The target was the pyridoxal phosphate homeostasis protein from Acidimicrobiia bacterium.

Target sequence: MIEHALGTVRQRIVAAASRAGRDPGSVTLVAVSKGRSVEEIQIAYDAGQRVFAESRPQELASKTPLLPADVAWHFVGPLQRNKVRLVRPAVALLHSLDRKSLAADWIKGKGQPPPALLQVNISHDPAKGGFDPMEVLPVADELVGWGVPVRGVMTIPALSENREETRDWFLALAEIGRRLATTHPTASEVSMGMTDDFELAIESGSTMVRVGRAIFEASY

Starting minibinder sequence: HVTPEDRRIRRELFRKLLRLAEATGDDEVLKALIKLRLYDRLVRVSKSAEERAEARRRIREIRRRYQ

In silico complex, binder last:
Amino acid sequence: MIEHALGTVRQRIVAAASRAGRDPGSVTLVAVSKGRSVEEIQIAYDAGQRVFAESRPQELASKTPLLPADVAWHFVGPLQRNKVRLVRPAVALLHSLDRKSLAADWIKGKGQPPPALLQVNISHDPAKGGFDPMEVLPVADELVGWGVPVRGVMTIPALSENREETRDWFLALAEIGRRLATTHPTASEVSMGMTDDFELAIESGSTMVRVGRAIFEASY
Amino acid sequence: HVTPEDRRIRRELFRKLLRLAEATGDDEVLKALIKLRLYDRLVRVSKSAEERAEARRRIREIRRRYQ
Repeated sequence: MIEHALGTVRQRIVAAASRAGRDPGSVTLVAVSKGRSVEEIQIAYDAGQRVFAESRPQELASKTPLLPADVAWHFVGPLQRNKVRLVRPAVALLHSLDRKSLAADWIKGKGQPPPALLQVNISHDPAKGGFDPMEVLPVADELVGWGVPVRGVMTIPALSENREETRDWFLALAEIGRRLATTHPTASEVSMGMTDDFELAIESGSTMVRVGRAIFEASY
Repeated sequence: HVTPEDRRIRRELFRKLLRLAEATGDDEVLKALIKLRLYDRLVRVSKSAEERAEARRRIREIRRRYQ
């Protein structure tokens, strides 16, 4: 049941934060709802979840009018420039700002753009999007100057069978995030960790974990 | 090909650089930390013998500087 699974994920977050000597309230659970029905999302909402993420622009646009107005929608998937018009008006936070050309479109339009995280290619995988880790700090300075409300960093690392390699990538992103926050104090978020590794990410300094299967799959 | 001893040495160097970056806020230490992860990955997965050799050389330079 979704309500039970959500409670279990929250308990695992509390336990991981406690093992790391961290306040559990410093970790935001982002419920990744891609491919889930409005009814499934409503069940998680009724159990107290307020932060949800989509990874496809059309799916986000179709779901947001059907769910309560106090849902905080995030976007965590690849975003083509011609789809910005579907995502920008619907979200409280973009995680997947992975290139300057997207940022140029993100700032266009009425009003202040929603806040964003800089997606970092922490594993140096040529098949992955994201900014080069060596470029994150100067890119952040530039994008803030353009008017992007930069709130932190995000990564989706390459798959690794070596858990210590994944831990090292998380530790590296967290250190980049700490350095970013020294020059941009409101840019303190570190979005990393998904269903199979969010405890490790919390132990490594994550402030946002993106969990889907462990919440929405009944037998997970 | 990376031996278990080489992996242990590189992991210890990474942890040392991480502690140093946290303690000092030094941008050059942060760059070394990031580069160590890149070079370690290239040693393990690059198909180019020349690239692997260069990555090993760069790891030795980092070790010498921060020993």

All structures and outcomes were computed rather than measured, with each effect judged by comparing predicted interfaces.

## Candidate 1: E22V+G25Y+D26E

The prediction was that E22V+G25Y+D26E would render the binder far less potent than the baseline (the best design so far, here the starting sequence). Binder E22, in helix 1, had sat near the like-charged target E175. In the following loop, G25 had made a backbone hydrogen bond to target R179, which D26 only grazed. The variant could not be placed reliably on the target, and no single replacement could be blamed.

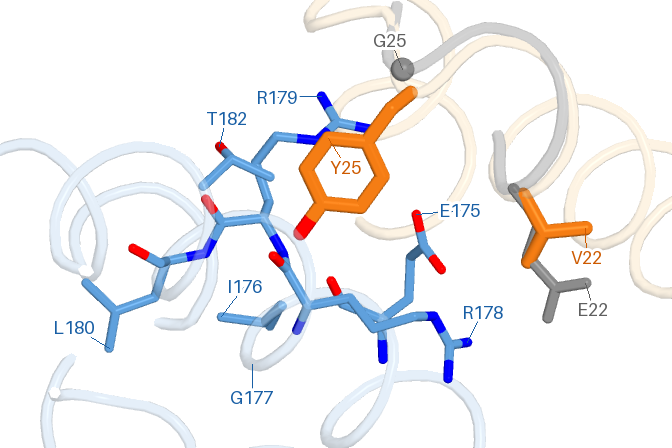
E22V and G25Y overlaid on the earlier pose near target E175, R178 and R179, with old side chains gray, new ones orange and target residues blue. In every panel, a dashed line is a polar contact in that particular model; only those that persist from model to model count as bonds in the text.

## Candidate 2: F14Y+L38Y+R41S

Modelling F14Y+L38Y+R41S suggested much poorer binding than the baseline. Binder F14 had rested against target D168 and L171. On helix 2, binder L38 had met target H124, while binder R41 lay against target W169 and hydrogen-bonded to the backbone of target S123. No dependable pose emerged. Serine probably lacked arginine's reach, though either tyrosine could also have contributed.

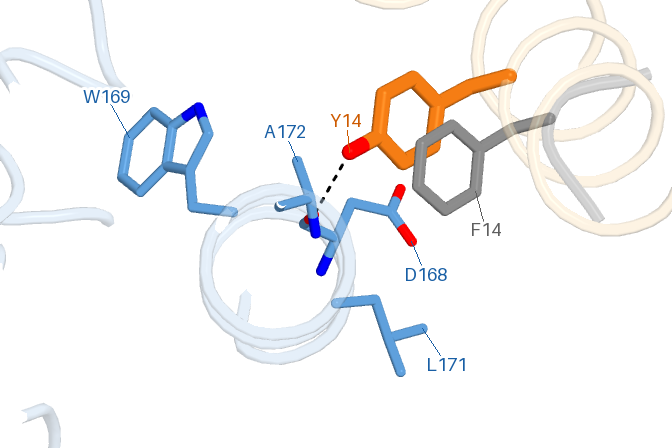
F14Y beside target D168, W169, L171 and A172.

## Candidate 3: L18H

L18H sharply weakened predicted affinity relative to the baseline. The leucine, in binder helix 1, had nestled against target L171 and E175, and with histidine the binding mode became uncertain. A polar ring was probably a poor partner for a leucine and the hydrocarbon part of a glutamate.

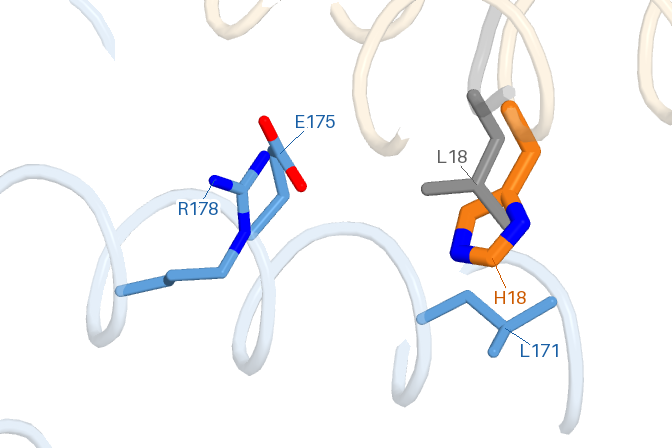
L18H beside target L171, E175 and R178.

## Candidate 4: A21P

Once A21P was introduced, binding was expected to fall far below the baseline. Binder A21 had lain against target E175, and the variant had no trustworthy placement. Proline lacks the backbone amide hydrogen that a helix relies on, so it may have distorted the end of helix 1.

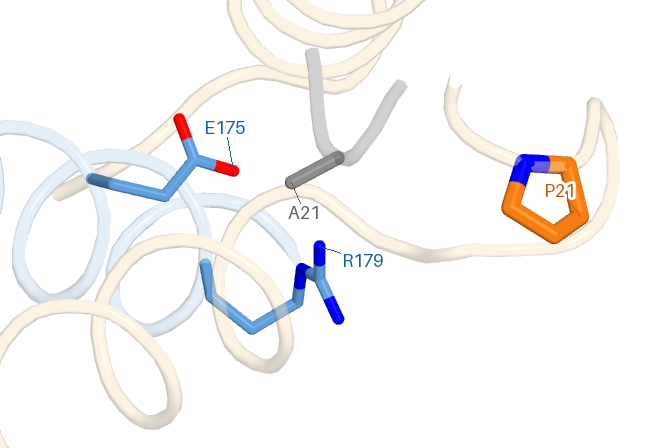
A21P overlaid on the earlier pose near target E175 and R179.

## Candidate 5: E22R+L38K

With E22R+L38K included, the binder was predicted to outbind the baseline by a wide margin. Binder R22 formed a salt bridge with target E175, where two negative charges had previously been neighbours. Binder K38 kept the leucine's contact with target H124, and binder K35 newly reached target M134. Turning repulsion into attraction was a plausible explanation, although neither replacement was tested alone. Both were carried forward.

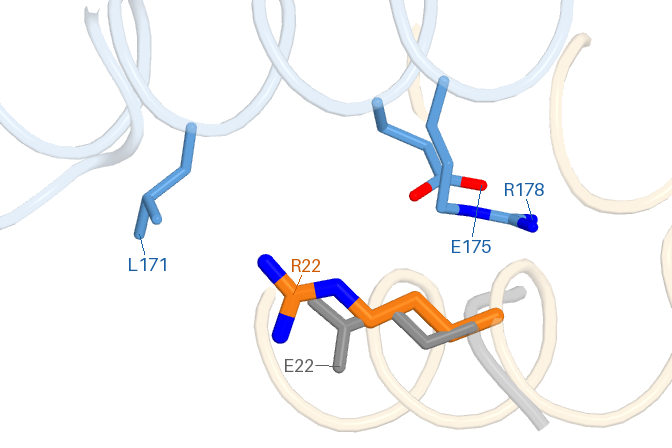
E22R beside target L171, E175 and R178.

## Candidate 6: A21K+I34F+R44Y

As modelled, A21K+I34F+R44Y rendered the binder much less potent than the new baseline. Binder A21 had touched target E175 and made a backbone hydrogen bond to target R178. Binder I34 had covered the hydrophobic target residues P133, M134 and I176, and binder R44 had paired with target E165. Crowding or the loss of that salt bridge might have been responsible, but without a credible pose the cause stayed open.

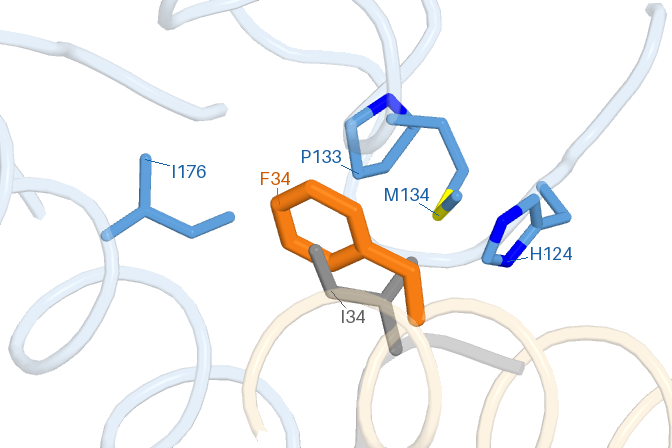
I34F overlaid on the earlier pose near target H124, P133, M134 and I176.

## Candidate 7: R37I

Calculations on R37I suggested far better binding than the baseline. The arginine, in binder helix 2, had leaned on target D168 and formed a salt bridge with it. Isoleucine only brushed target I122, H124, D168, W169 and A172, while binder R41 gained a salt bridge with target E165 and settled against W169. Binder R15 lost its bridges to target E164 and D168, and binder F14 lost contact with target A172.

The contacts did not fully explain so large a gain. A compact, nonpolar side chain may have suited this partly hydrophobic spot and left room for binder R41. R37I joined the baseline.

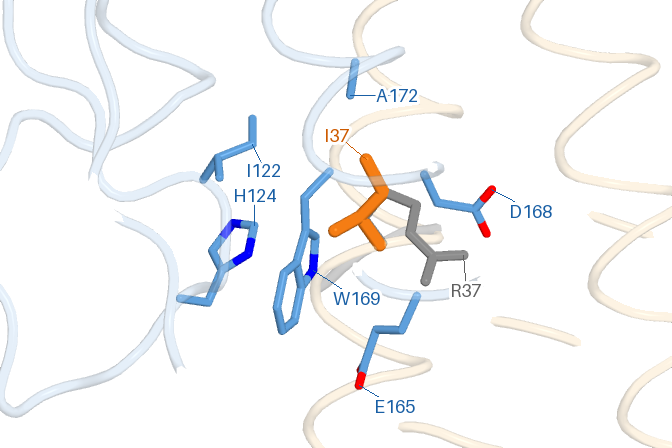
R37I among target I122, H124, D168, W169 and A172.

## Candidate 8: P4A+K38Y+D40W

P4A+K38Y+D40W left predicted affinity about where it was, and the baseline stood. Binder position 4 had no lasting target contact in either form, and Y38 met target H124 as lysine had. Binder W40 removed a negative charge near target E165 but hardly touched that residue. Binder L33 and I37 gained packing against target A172 and H124, respectively, while binder R41 traded target E165 and W169 for a hydrogen bond to the H124 backbone. Gains and losses may have cancelled.

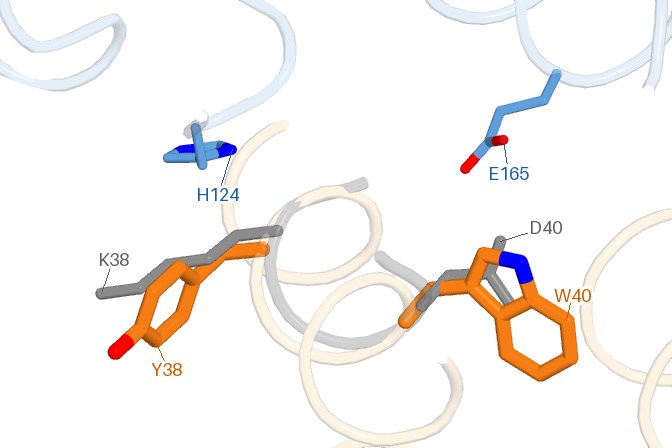
K38Y and D40W beside target H124 and E165.

## Candidate 9: R7T+A21H+G25W

Once R7T+A21H+G25W was in place, binding was expected to stay roughly level with the baseline. Binder position 7 made no steady contact before or after. Binder H21 added a hydrogen bond to target E175, and W25 exchanged glycine's backbone hydrogen bond for packing against target R178, R179 and T182. Binder F14 and R15 also recovered the contacts lost with R37I. The extra contacts brought no clear benefit, and the replacements were not kept.

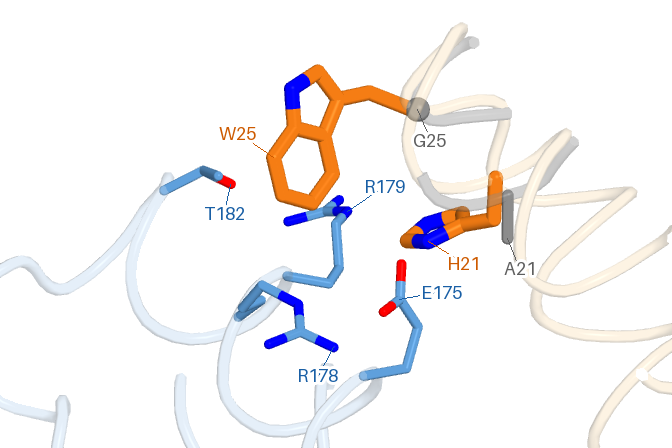
G25W and A21H beside target E175, R178, R179 and T182.

## Candidate 10: R10Y+R11N+R15E

Carrying R10Y+R11N+R15E, the binder was predicted to outbind the baseline. Binder R10 had lacked a steady partner, whereas Y10 lay against target D168 and hydrogen-bonded to it. Binder position 11 still only skimmed target E164, position 15 remained without a stable contact, and binder L30 gained packing against target I176. Tyrosine's ring and hydroxyl offered a likely explanation, but its share was not isolated. All three helix 1 replacements entered the baseline.

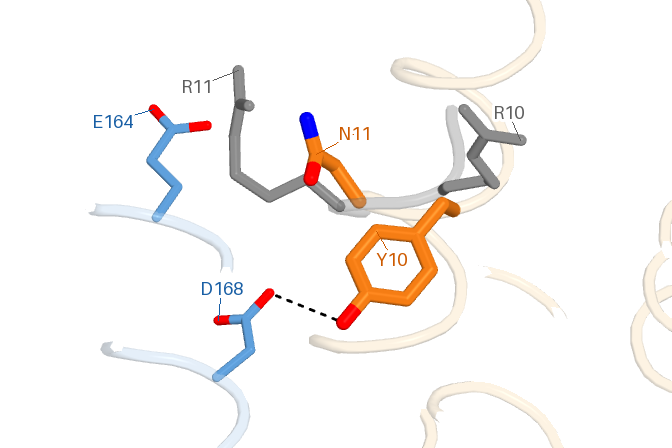
R10Y and R11N beside target E164 and D168.

## Candidate 11: Y10H+G25W+L30M

Y10H+G25W+L30M was predicted to make the binder less potent than the baseline. Binder H10 kept the hydrogen bond to target D168 but lost tyrosine's packing. Binder W25 lay against target R179 and T182 in place of the backbone hydrogen bond. Binder M30 retained leucine's contacts with target E175, I176 and R179, yet binder I34 slipped off I176. These losses may together have outweighed a new hydrogen bond from binder N11 to target E164.

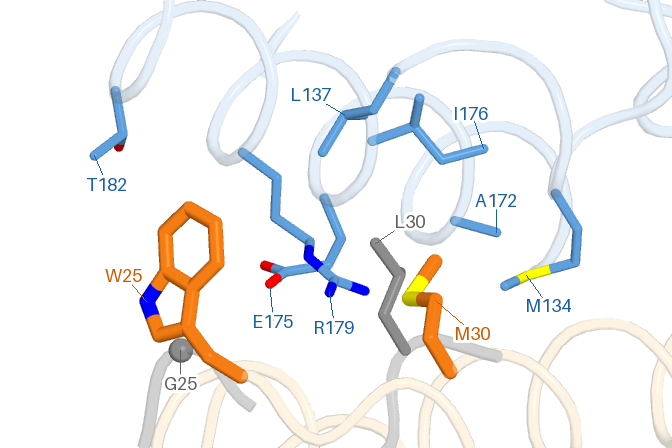
L30M and G25W near target E175, I176, R179 and T182.

## Candidate 12: R22K

Modelling R22K suggested essentially unchanged binding, so the baseline kept its arginine. Binder K22 made only glancing contact with target E175 and R178, and the salt bridge to E175 was gone. That bridge therefore seemed dispensable. Any contribution from position 22 in candidate 5 may have come mainly from removing the glutamate or supplying a nearby positive charge.

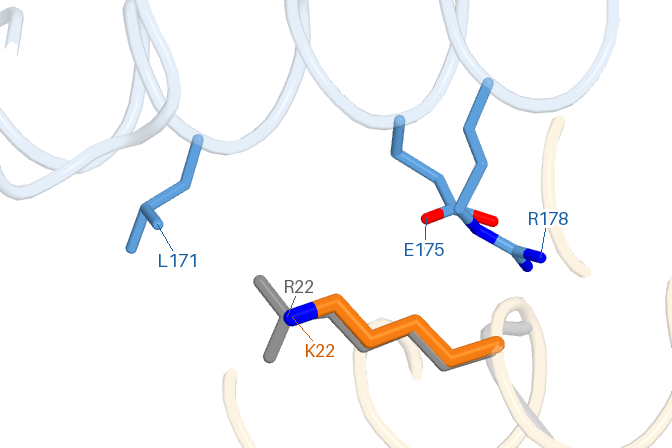
R22K beside target L171, E175 and R178.

## Candidate 13: L18D

L18D greatly weakened computed affinity relative to the baseline. Where leucine had pressed against target L171 and E175, aspartate scarcely reached L171. Binder Y10 and L30 also lost their packing against target D168 and I176, respectively, and binder A21 lost its backbone hydrogen bond to target R178. Together with L18H, this suggested that nonpolar packing at position 18 helped seat the surrounding interface.

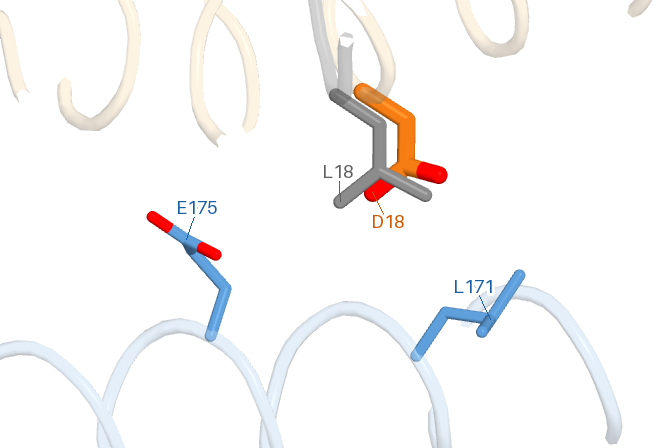
L18D beside target L171 and E175.

## Candidate 14: F14R+A21R

Once F14R+A21R was introduced, binding was expected to drop steeply from the baseline. Binder R14 formed a salt bridge with target D168, but gave up phenylalanine's contact with target L171 and approached the like-charged target R167. Binder R21 likewise paired with target E175 while pressing against target R179. The backbone hydrogen bonds at binder positions 21 and 25 disappeared, as did the packing of binder L18 on target L171 and binder L30 on target I176. The new salt bridges apparently could not offset the repulsion and lost contacts.

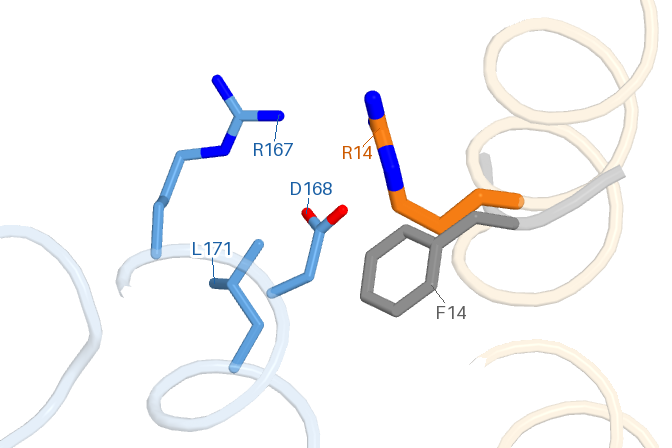
F14R beside target R167, D168 and L171.

## Candidate 15: R7K+N11R+K47R

With R7K+N11R+K47R included, the binder was predicted to track the baseline closely. Binder R7 formed a salt bridge with target E164 in this baseline, and K7 did not keep it. Binder R11 bridged to target E164 and D168 but sat near target R167, while binder E15 came close to the like-charged D168. Binder loop position 47 had no lasting contact either way. The charge effects may have balanced, and the baseline was retained.

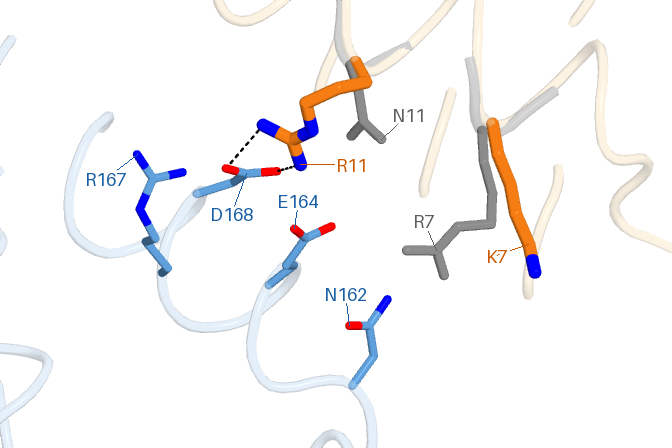
N11R and R7K near target N162, E164, R167 and D168.

## The final design and what the predictions favored

Candidate 10 was the best design overall, with far better predicted binding than the start. It carried R10Y+R11N+R15E+E22R+R37I+L38K.

Final sequence: HVTPEDRRIYNELFEKLLRLARATGDDEVLKALIKLIKYDRLVRVSKSAEERAEARRRIREIRRRYQ

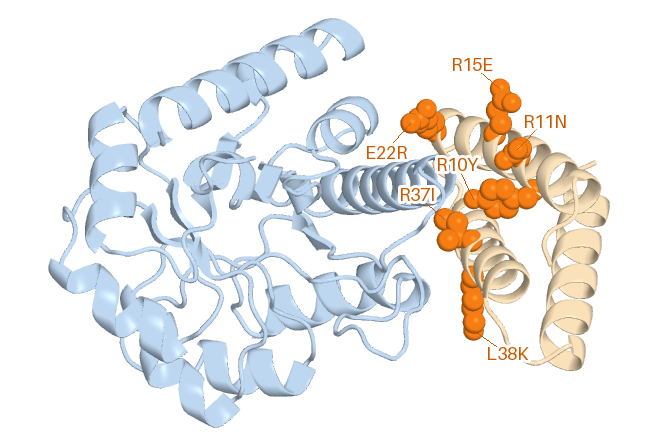
The final complex, with the target pale blue, the binder pale orange and side chains that differ from the start shown as orange spheres.

The predictions favored a nonpolar centre, with binder F14 and L18 against target L171, and binder L30 and I34 covering the patch around target I176 and M134. The evidence was clearest for leucine at binder position 18 and for isoleucine over arginine at 37, since both positions were tested alone.

Around that centre, the favored design had a hydrogen-bonding tyrosine at binder position 10 against target D168. Small residues at binder positions 21 and 25 made backbone hydrogen bonds to target R178 and R179, although larger ones were tolerated in one combination. Charges were mostly complementary: binder R7 faced target E164, binder R41 and R44 faced target E165, and binder D27 faced target R179. Either arginine or lysine served at binder position 22, near target E175.

The predictions argued against polar residues at binder position 18 and proline at 21. Less directly, they disfavored an acid at 22 and arginines at 14 and 21, beside the target's own arginines. Extra salt bridges were a poor guide to predicted affinity, especially when they came at the cost of nonpolar packing.